The target is Cingulin, from Streptococcus; the sequence may be one domain of it.

Target sequence: MGKLDSNEDKLSNSKRDLEKLEDDYHHKTMAISNKFFELEDKRTEFETMLQETYEATSYNLRQDENINEESFMTMNHIIDAFQSDFDTEYTKEKRRLTALEEETNQKYSKKRQLLEEKIDHLMSERRDYGNPW

Starting binder, a 69-residue minibinder: MTLKQAQSKLQTFQDSLELVKRTGKREAKKKLTKQQKKILVFAVNARTAYLKGKIKYYAQAVKEAKAAL

Co-folded model of the target and the binder:
């Protein structure tokens, strides 16, 4: 009787731990998803600012009496440098979030498996006590 | 605007300003003609002015969101 009551307490606690694991996983995956969304918002804001910079610089060049073909080539190079630096930072962050997501999934899968094995063991042990309901 | 939203926007534009400064410094180290330098300075200043305006706006939004809580 004492062993069956202890087994039922351990089983109840393990099932609650599984529920907490599922809730924690859901919160973590939602937080990561929000970070991906924020990253795409940053990209959209960057593209808007870059277009506005291009337009302002182009307008300024057309007002310059000393303008030549090299002036526009220089403008295009500078705009490309801004774009390239953003793309590098964007790719780096996207890779970081992807790695975090994979790590989160792998940790969850391992923890879930261990809890399921513990629950299976406790269920088998309960059966051996002759009260399987 | 919530405090979390304002803080996120503020960080976005602060990060962007830091990137503009880094790009501008790297390009300024290259051998540039006088005209090429003028173009670089204009582009950096235009982006900097835009970003500083956004930072000022969202810094105020953070202040107001904190005061409301």
């Amino acid at each position: 009787m004492g062993k069956l009551d202890s087994n039922e307490d351990k089983l109840s606690n393990s099932k609650r731990d599984l529920e907490k694991l599922e809730d924690d996983y859901h919160h973590k995956t939602m937080a990561i998803s929000n970070k991906f969304f924020e990253l795409e918002d940053k990209r959209t804001e960057f593209e808007t600012m870059l277009q506005e910079t291009y337009e302002a610089t182009s307008y300024n060049l057309r007002q310059d009496e000393n303008i030549n073909e090299e002036s526009f080539m220089t403008m295009n190079h500078i705009i490309d440098a801004f774009q390239s630096d953003f793309d590098t930072e964007y790719t780096k962050e996207k890779r970081r979030l992807t790695a975090l997501e994979e790590e989160t999934n792998q940790k969850y899968s391992k923890k879930r498996q261990l809890l399921e094995e513990k629950i299976d063991h406790l269920m088998s042990e309960r059966r051996d006590y002759g009260n399987p309901w | 605007m919530t405090l979390k939203q304002a803080q996120s926007k503020l960080q976005t534009f602060q990060d962007s300003l830091e990137l503009v400064k880094r790009t501008g410094k790297r390009e300024a180290k290259k051998k540039l003609t006088k005209q090429q330098k003028k173009i670089l300075v204009f582009a950096v200043n235009a982006r900097t002015a835009y970003l500083k305006g956004k930072i000022k706006y969202y810094a105020q939004a953070v202040k107001e969101a904190k005061a409301a809580l």

Structures and outcomes alike are computed, not measured: each swap is judged on a predicted model of the complex and how favorable its interface looks.

## Trial 1: T23→A + F42→N

Q: The starting design is the first incumbent. On its helix 1, T23 packs against the target's A81, F82 and D85 and hydrogen-bonds to D85. On helix 2, F42 packs on the target's A56, T57 and N60. Determine whether the T23→A + F42→N variant retains, exceeds, or falls short of the incumbent's predicted binding.

A: It falls far short of it, by prediction, and the incumbent stays. A23 keeps only F82, and N42 just grazes N60. Losing a hydrogen bond at one site and an aromatic ring at the other probably both hurt, but the pair can't be separated here.

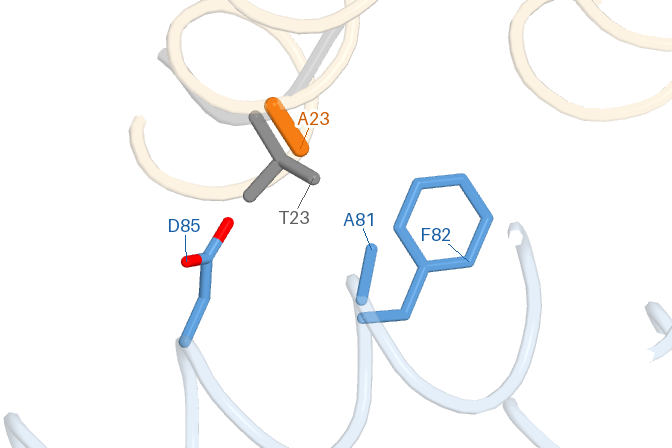
Close-up of T23→A, with the old side chain gray, the new one orange and target residues A81, F82 and D85 blue. The close-ups each come from a single predicted structure, whose polar contacts are dashed; a bond that most other predictions lack is treated as absent in the text.

## Trial 2: L40→F

Q: Binder residue L40, on helix 2, packs on the target's I78. What happens to predicted binding in the L40→F variant?

A: It likely goes down, and by a lot, so L40 stays. F40 still packs on I78, and the binder's Y50 even gains contact with the target's E52. The contacts therefore don't explain the drop; the larger ring may simply fit poorly.

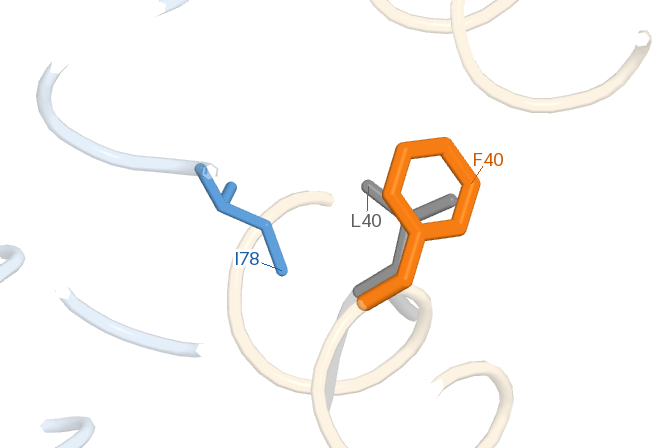
Close-up of L40→F beside target residue I78.

## Trial 3: F13→D + E27→V

Q: Both sites are on the binder's helix 1. F13 packs on the target's E45; E27 hydrogen-bonds to the target's H77 and packs on A81. Tell me whether F13→D + E27→V affects how the binder is predicted to bind the target.

A: It seems to: predicted binding weakens sharply, and the incumbent stays. Neither new side chain is placed with confidence in the model, so its contacts can't be read. One plausible factor is charge, since D13 would put a negative group where F13 had met the acidic E45. The share due to V27 is unknown.

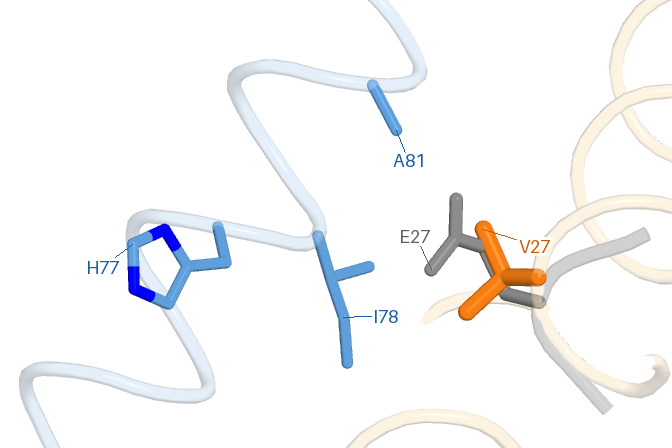
Close-up of E27→V, with target residues H77, I78 and A81.

## Trial 4: F42→R + Y50→H

Q: F42 packs on the target's A56, T57 and N60, while Y50, further along helix 2, packs on the target's M49. Does F42→R + Y50→H leave the predicted affinity of the binder intact?

A: No, predicted affinity drops, though less severely than in the trials so far, and the incumbent stays. R42 finds no lasting contact with the target, whereas H50 still packs on M49. The binder's S8 picks up a hydrogen bond to the target's E38, evidently without making up the loss. The missing ring at 42 is the likelier cause, but the swaps came together.

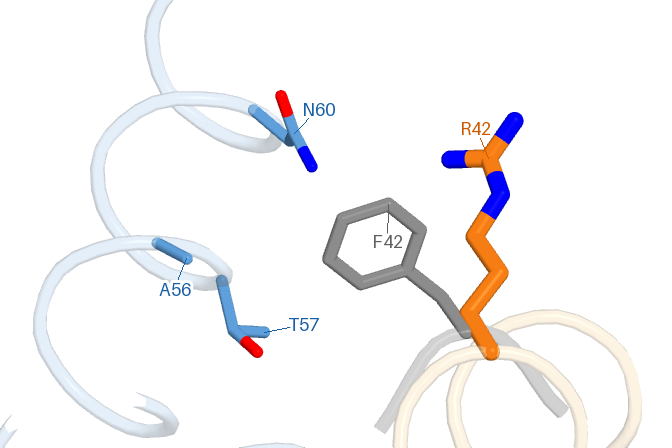
Close-up of F42→R, with target residues A56, T57 and N60.

## Trial 5: L19→A + L40→Y

Q: L19, on helix 1, packs on the target's D85, F86 and E89. L40 packs on I78. Determine whether the L19→A + L40→Y variant retains, exceeds, or falls short of the incumbent's predicted binding.

A: It falls well short in the model, and both leucines stay. A19 no longer reaches the target reliably. Nearby, R22 loses its salt bridge with E89, and T23 loses its packing on A81 and D85. Y40 still packs on I78. Alanine is probably too small to fill the space L19 occupied, though Y40 may share the blame.

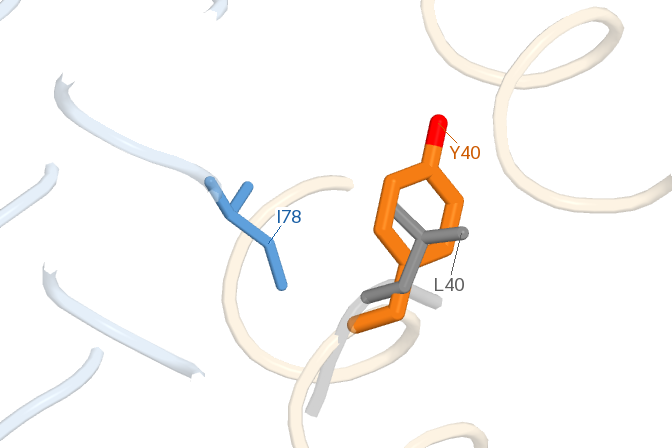
Close-up of L40→Y beside target residue I78.

## Trial 6: F13→L + E27→F

Q: In the incumbent, F13 packs on the target's E45, and E27 hydrogen-bonds to H77 and packs on A81. What happens to predicted binding in the F13→L + E27→F variant?

A: It likely goes down, and the incumbent stays. L13 makes only slight contact with E45. F27 packs on H77, I78 and A81, touching more of the target than E27 did, but loses the hydrogen bond. Extra greasy contact at 27 evidently doesn't rescue the pair, and which swap costs more is unclear.

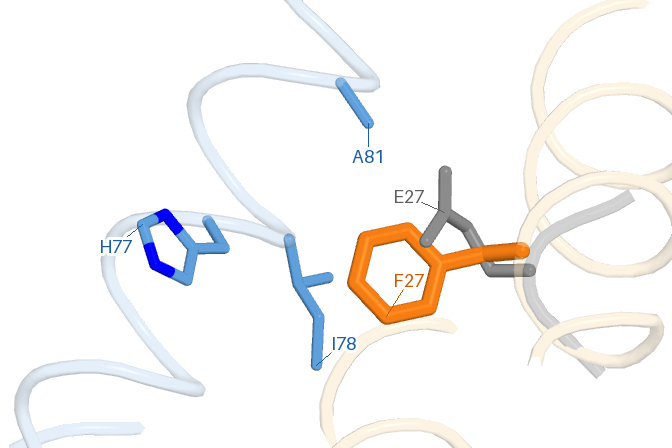
Close-up of E27→F, with target residues H77, I78 and A81.

## Trial 7: A43→M

Q: A43, in the middle of helix 2, makes only light contact with the target's T53, T57, I78 and F82. Tell me whether A43→M affects how the binder is predicted to bind the target.

A: It seems to: predicted binding improves, and M43 is carried forward in a new incumbent. M43 packs on the target's T53, T57, M75, I78 and I79. The likely reason is size, as a longer nonpolar side chain covers a largely nonpolar patch that alanine barely reaches.

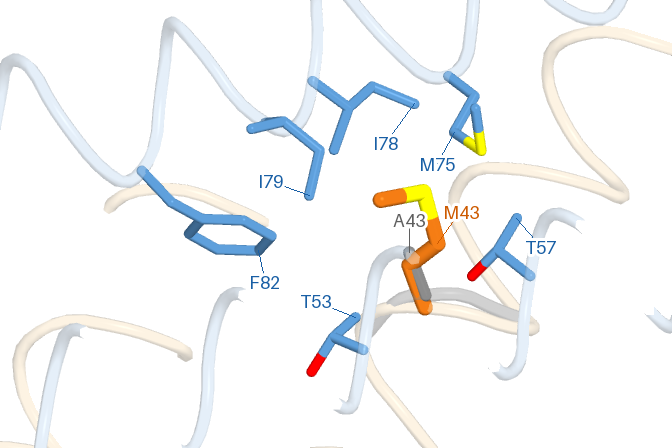
Close-up of A43→M, with target residues T53, T57, M75, I78, I79 and F82.

## Trial 8: T48→I

Q: T48, on helix 2, has no lasting contact with the target. Does T48→I leave the predicted affinity of the binder intact?

A: Yes, predicted affinity is about the same, and the incumbent stays with T48. I48 doesn't settle against the target either, which fits the flat result. The neighboring R47 gains a hydrogen bond to the target's T53, with no visible benefit overall.

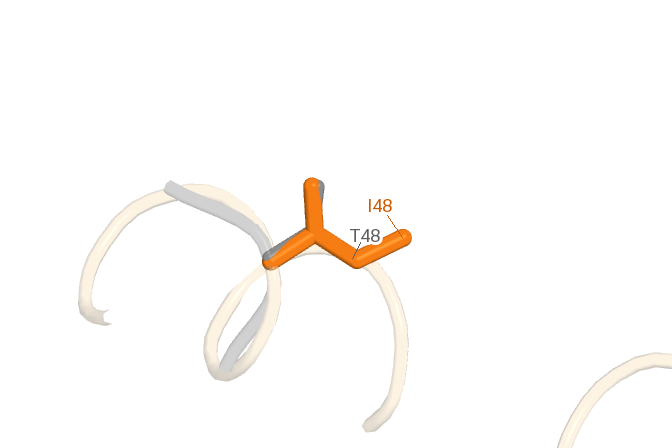
Close-up of T48→I, with no target residue near enough to be drawn.

## Trial 9: V20→T + M43→D

Q: In the incumbent, V20 on helix 1 only brushes the target's F82, while M43 packs on T53, T57, M75, I78 and I79. Determine whether the V20→T + M43→D variant retains, exceeds, or falls short of the incumbent's predicted binding.

A: It exceeds it, as modelled, and both swaps are carried forward. T20 packs on F82. D43 gives up most of M43's packing, keeping I78 and adding a hydrogen bond to T57. Elsewhere the binder's T12 gains E45 and A46 gains T53, while E27 loses its hydrogen bond to H77. The polar contact at T57 may help, but the contacts shift in both directions and neither swap can claim the gain.

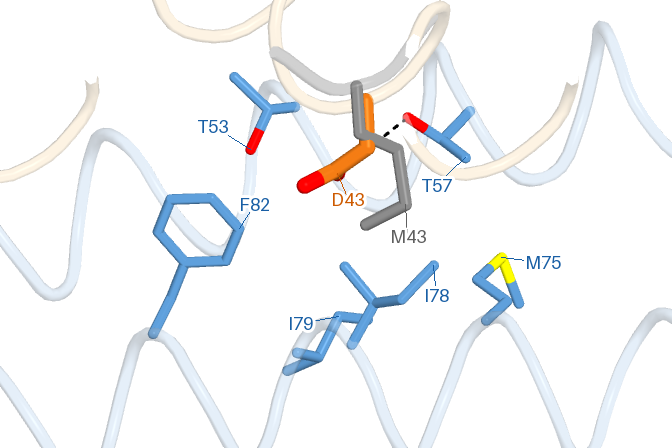
Close-up of M43→D, with target residues T53, T57, M75, I78, I79 and F82.

## Trial 10: R26→F + I39→V

Q: R26, on helix 1, forms a salt bridge with the target's D85. I39, on helix 2, packs on L61, S71, T74, M75 and I78. What happens to predicted binding in the R26→F + I39→V variant?

A: It likely goes down, and the incumbent stays. F26 has no lasting contact with the target, while V39 loses only L61. The binder's D43 also loses its hydrogen bond to T57. Swapping a positive side chain for a neutral one removes the attraction to D85, a probable cost, though the pair leaves this unproven.

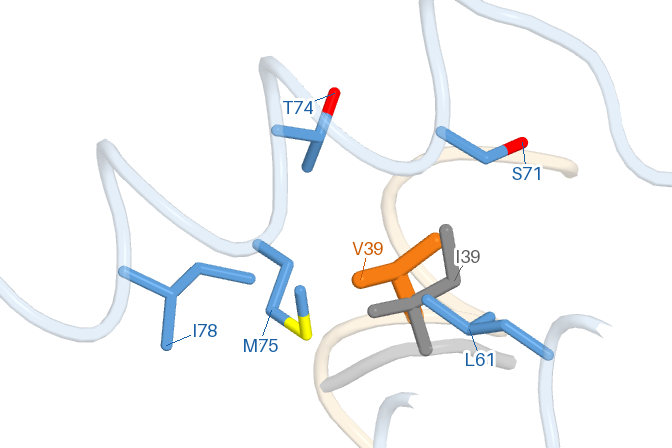
Close-up of I39→V, with target residues L61, S71, T74, M75 and I78.

## Trial 11: T23→I + R26→K

Q: T23 packs on the target's F82 and D85 and hydrogen-bonds to D85, the same residue that R26 pairs with in a salt bridge. Tell me whether T23→I + R26→K affects how the binder is predicted to bind the target.

A: It seems to: predicted binding weakens greatly, and the incumbent stays. I23 still packs on F82 and D85 but can't hydrogen-bond through its side chain. K26 keeps the positive charge yet makes no lasting contact. R22 switches its salt bridge from E89 to D85. The loss of polar contacts to D85 is a likely factor, shared between the swaps.

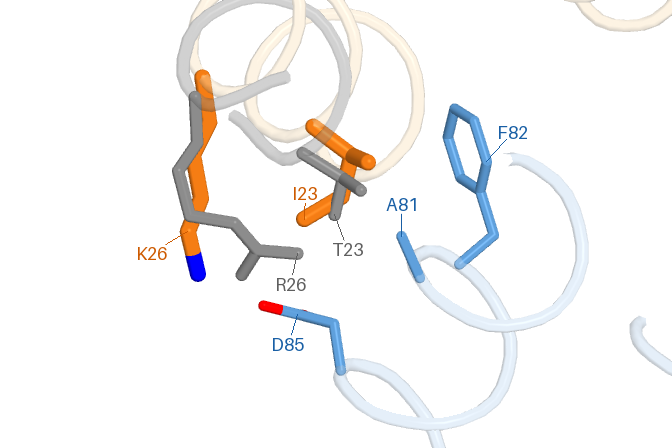
Close-up of T23→I + R26→K, with target residues A81, F82 and D85.

## Trial 12: E27→D

Q: In the incumbent, E27 packs on the target's A81. Does E27→D leave the predicted affinity of the binder intact?

A: No, predicted affinity drops steeply, and E27 stays. D27 has the same charge but no lasting contact with the target. Its shorter side chain probably can't reach A81. Contacts thin out elsewhere too: L19 loses E89, I39 loses I78 and F42 loses T57.

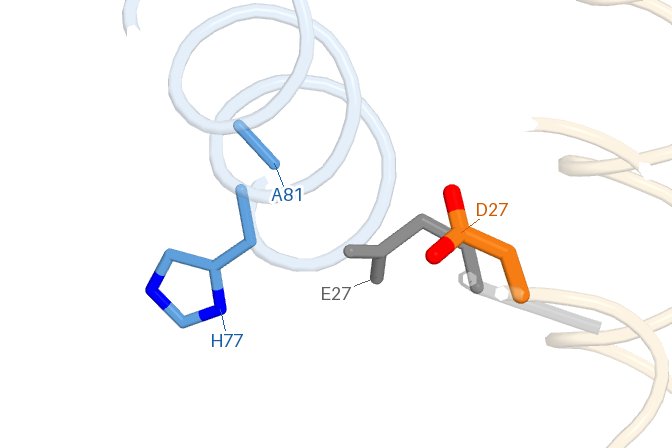
Close-up of E27→D, with target residues H77 and A81.

## Trial 13: S16→L + A46→F

Q: S16, on helix 1, scarcely meets the target's M49. A46, on helix 2, packs on T53. Determine whether the S16→L + A46→F variant retains, exceeds, or falls short of the incumbent's predicted binding.

A: It exceeds it in the prediction, and both swaps are carried forward. L16 packs on the target's K42, E45, F46 and F86; F46 of the binder packs on E52, T53 and A56. D43 loses its hydrogen bond to T57. Larger nonpolar side chains covering more of the target on both helices are the likely reason, with the credit shared.

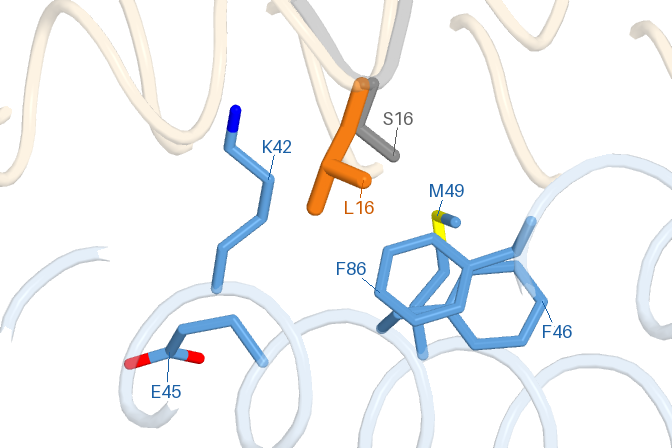
Close-up of S16→L, with target residues K42, E45, F46, M49 and F86.

## Trial 14: I39→V

Q: I39 packs on the target's L61, S71, T74, M75 and I78. What happens to predicted binding when I39→V is made alone?

A: It likely stays put, and the incumbent keeps I39. V39 holds S71, T74 and M75 but loses L61 and I78. Valine is only slightly smaller and equally nonpolar, which may be why so little changes. This hints that R26→F did more of the harm in trial 10, although the incumbent has changed since.

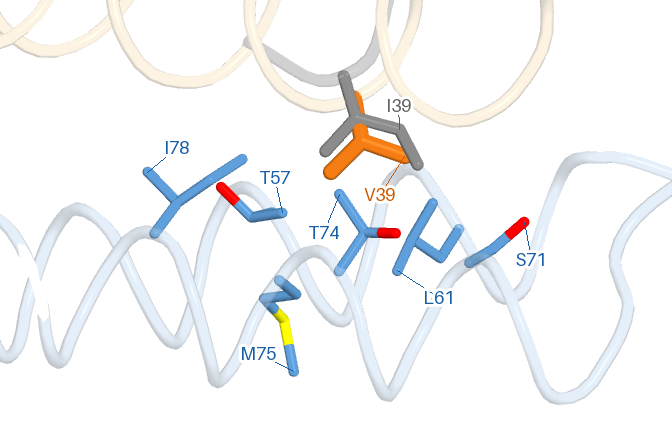
Close-up of I39→V, with target residues T57, L61, S71, T74, M75 and I78.

## Trial 15: Y50→R

Q: Y50 packs on the target's M49 and E52. Tell me whether Y50→R affects how the binder is predicted to bind the target.

A: It doesn't appear to, and the incumbent stays. R50 still packs on M49 and forms a salt bridge with the acidic E52. That opposite-charge pairing apparently adds little here beyond what the tyrosine already provided.

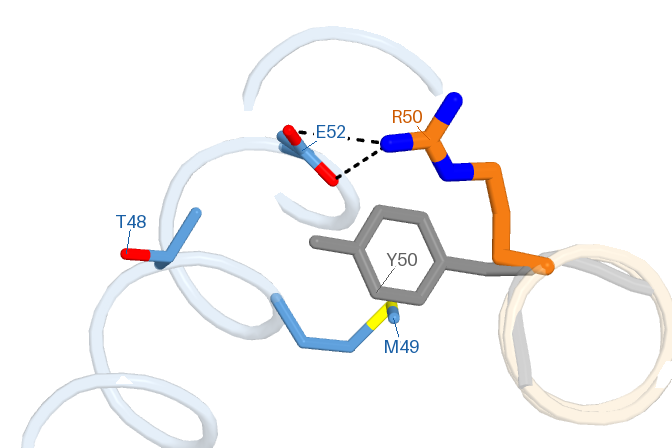
Close-up of Y50→R, with target residues T48, M49 and E52.

## Trial 16: F13→L + L16→P

Q: F13 packs on the target's E45, and L16 packs on K42, E45, F46 and F86. Does F13→L + L16→P leave the predicted affinity of the binder intact?

A: No, predicted affinity drops a long way, and the incumbent stays. The binder sits differently in this model, and neither L13 nor P16 has a lasting contact with the target. Proline tends to disrupt helices, so P16 is a natural suspect, but L13 came with it.

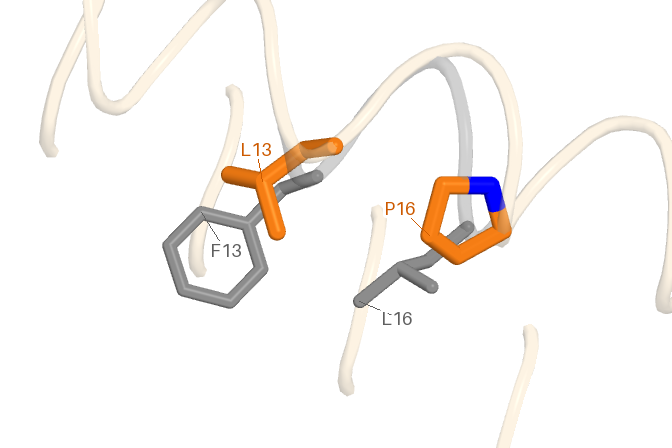
Close-up of L16→P + F13→L, the old binder laid onto the new pose, with no target residue near enough to be drawn.

## Trial 17: Y50→E

Q: Y50 packs on the target's M49 and E52. Determine whether the Y50→E variant retains, exceeds, or falls short of the incumbent's predicted binding.

A: It retains it, as computed, and the incumbent keeps Y50. E50 places a negative charge close to the target's negative E52, which would be expected to repel. Since R50 gave no gain and E50 no loss, charge at this position seems to matter little.

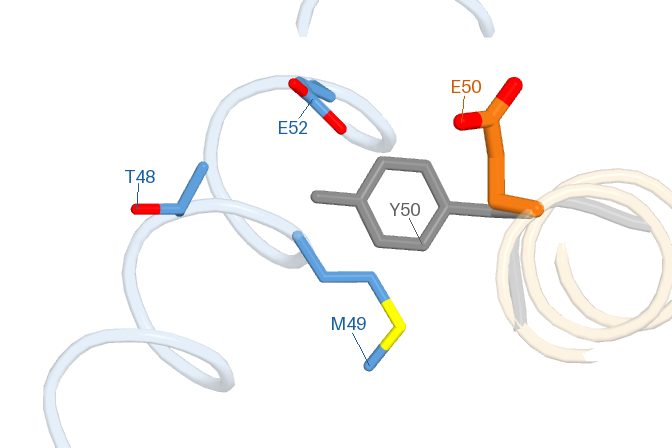
Close-up of Y50→E, with target residues T48, M49 and E52.

## What this target wants from a binder

The overall best is the incumbent from trial 13, which carries S16→L, V20→T, A43→D and A46→F. It is predicted to bind far better than the starting design.

Final binder: MTLKQAQSKLQTFQDLLELTKRTGKREAKKKLTKQQKKILVFDVNFRTAYLKGKIKYYAQAVKEAKAAL

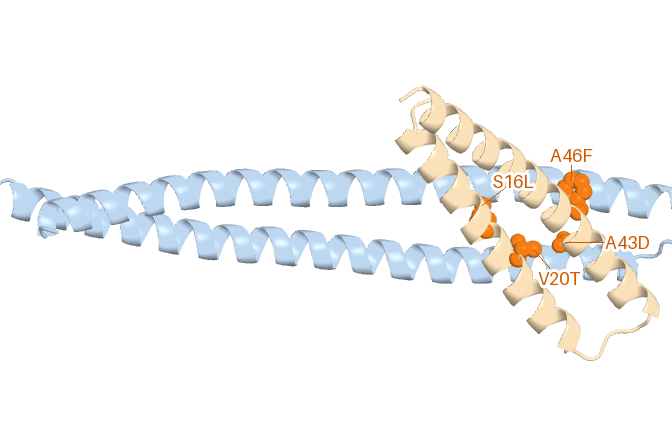
The whole final complex, target pale blue and binder pale orange, with the side chains that differ from the start as orange spheres.

The predictions favor two binder helices that pair nonpolar packing with well-placed polar contacts. On helix 1, L16 and L19 supply nonpolar bulk around the target's F46 and F86, and F13 lies against E45. T23 and R26 both engage D85: every variant that lost those contacts fared worse, though always in pairs. E27 seems to need its full length, as aspartate alone was costly.

On helix 2, position 40 favors leucine over a bulky aromatic, shown directly for phenylalanine and only in a pair for tyrosine. Position 42 appears to want its aromatic ring against A56, T57 and N60, since both polar replacements came with losses. Position 39 suits a branched nonpolar side chain, and valine serves about as well as isoleucine. Position 46 seems to welcome phenylalanine, tested only alongside L16. At 43, methionine beat alanine outright, and aspartate did better still in company with T20.

Positions 48 and 50 look tolerant, so they offer little to gain. The predictions advise against shrinking L19, cutting the polar links to D85, or placing proline in helix 1, with the caution that each of these was tried only alongside another swap.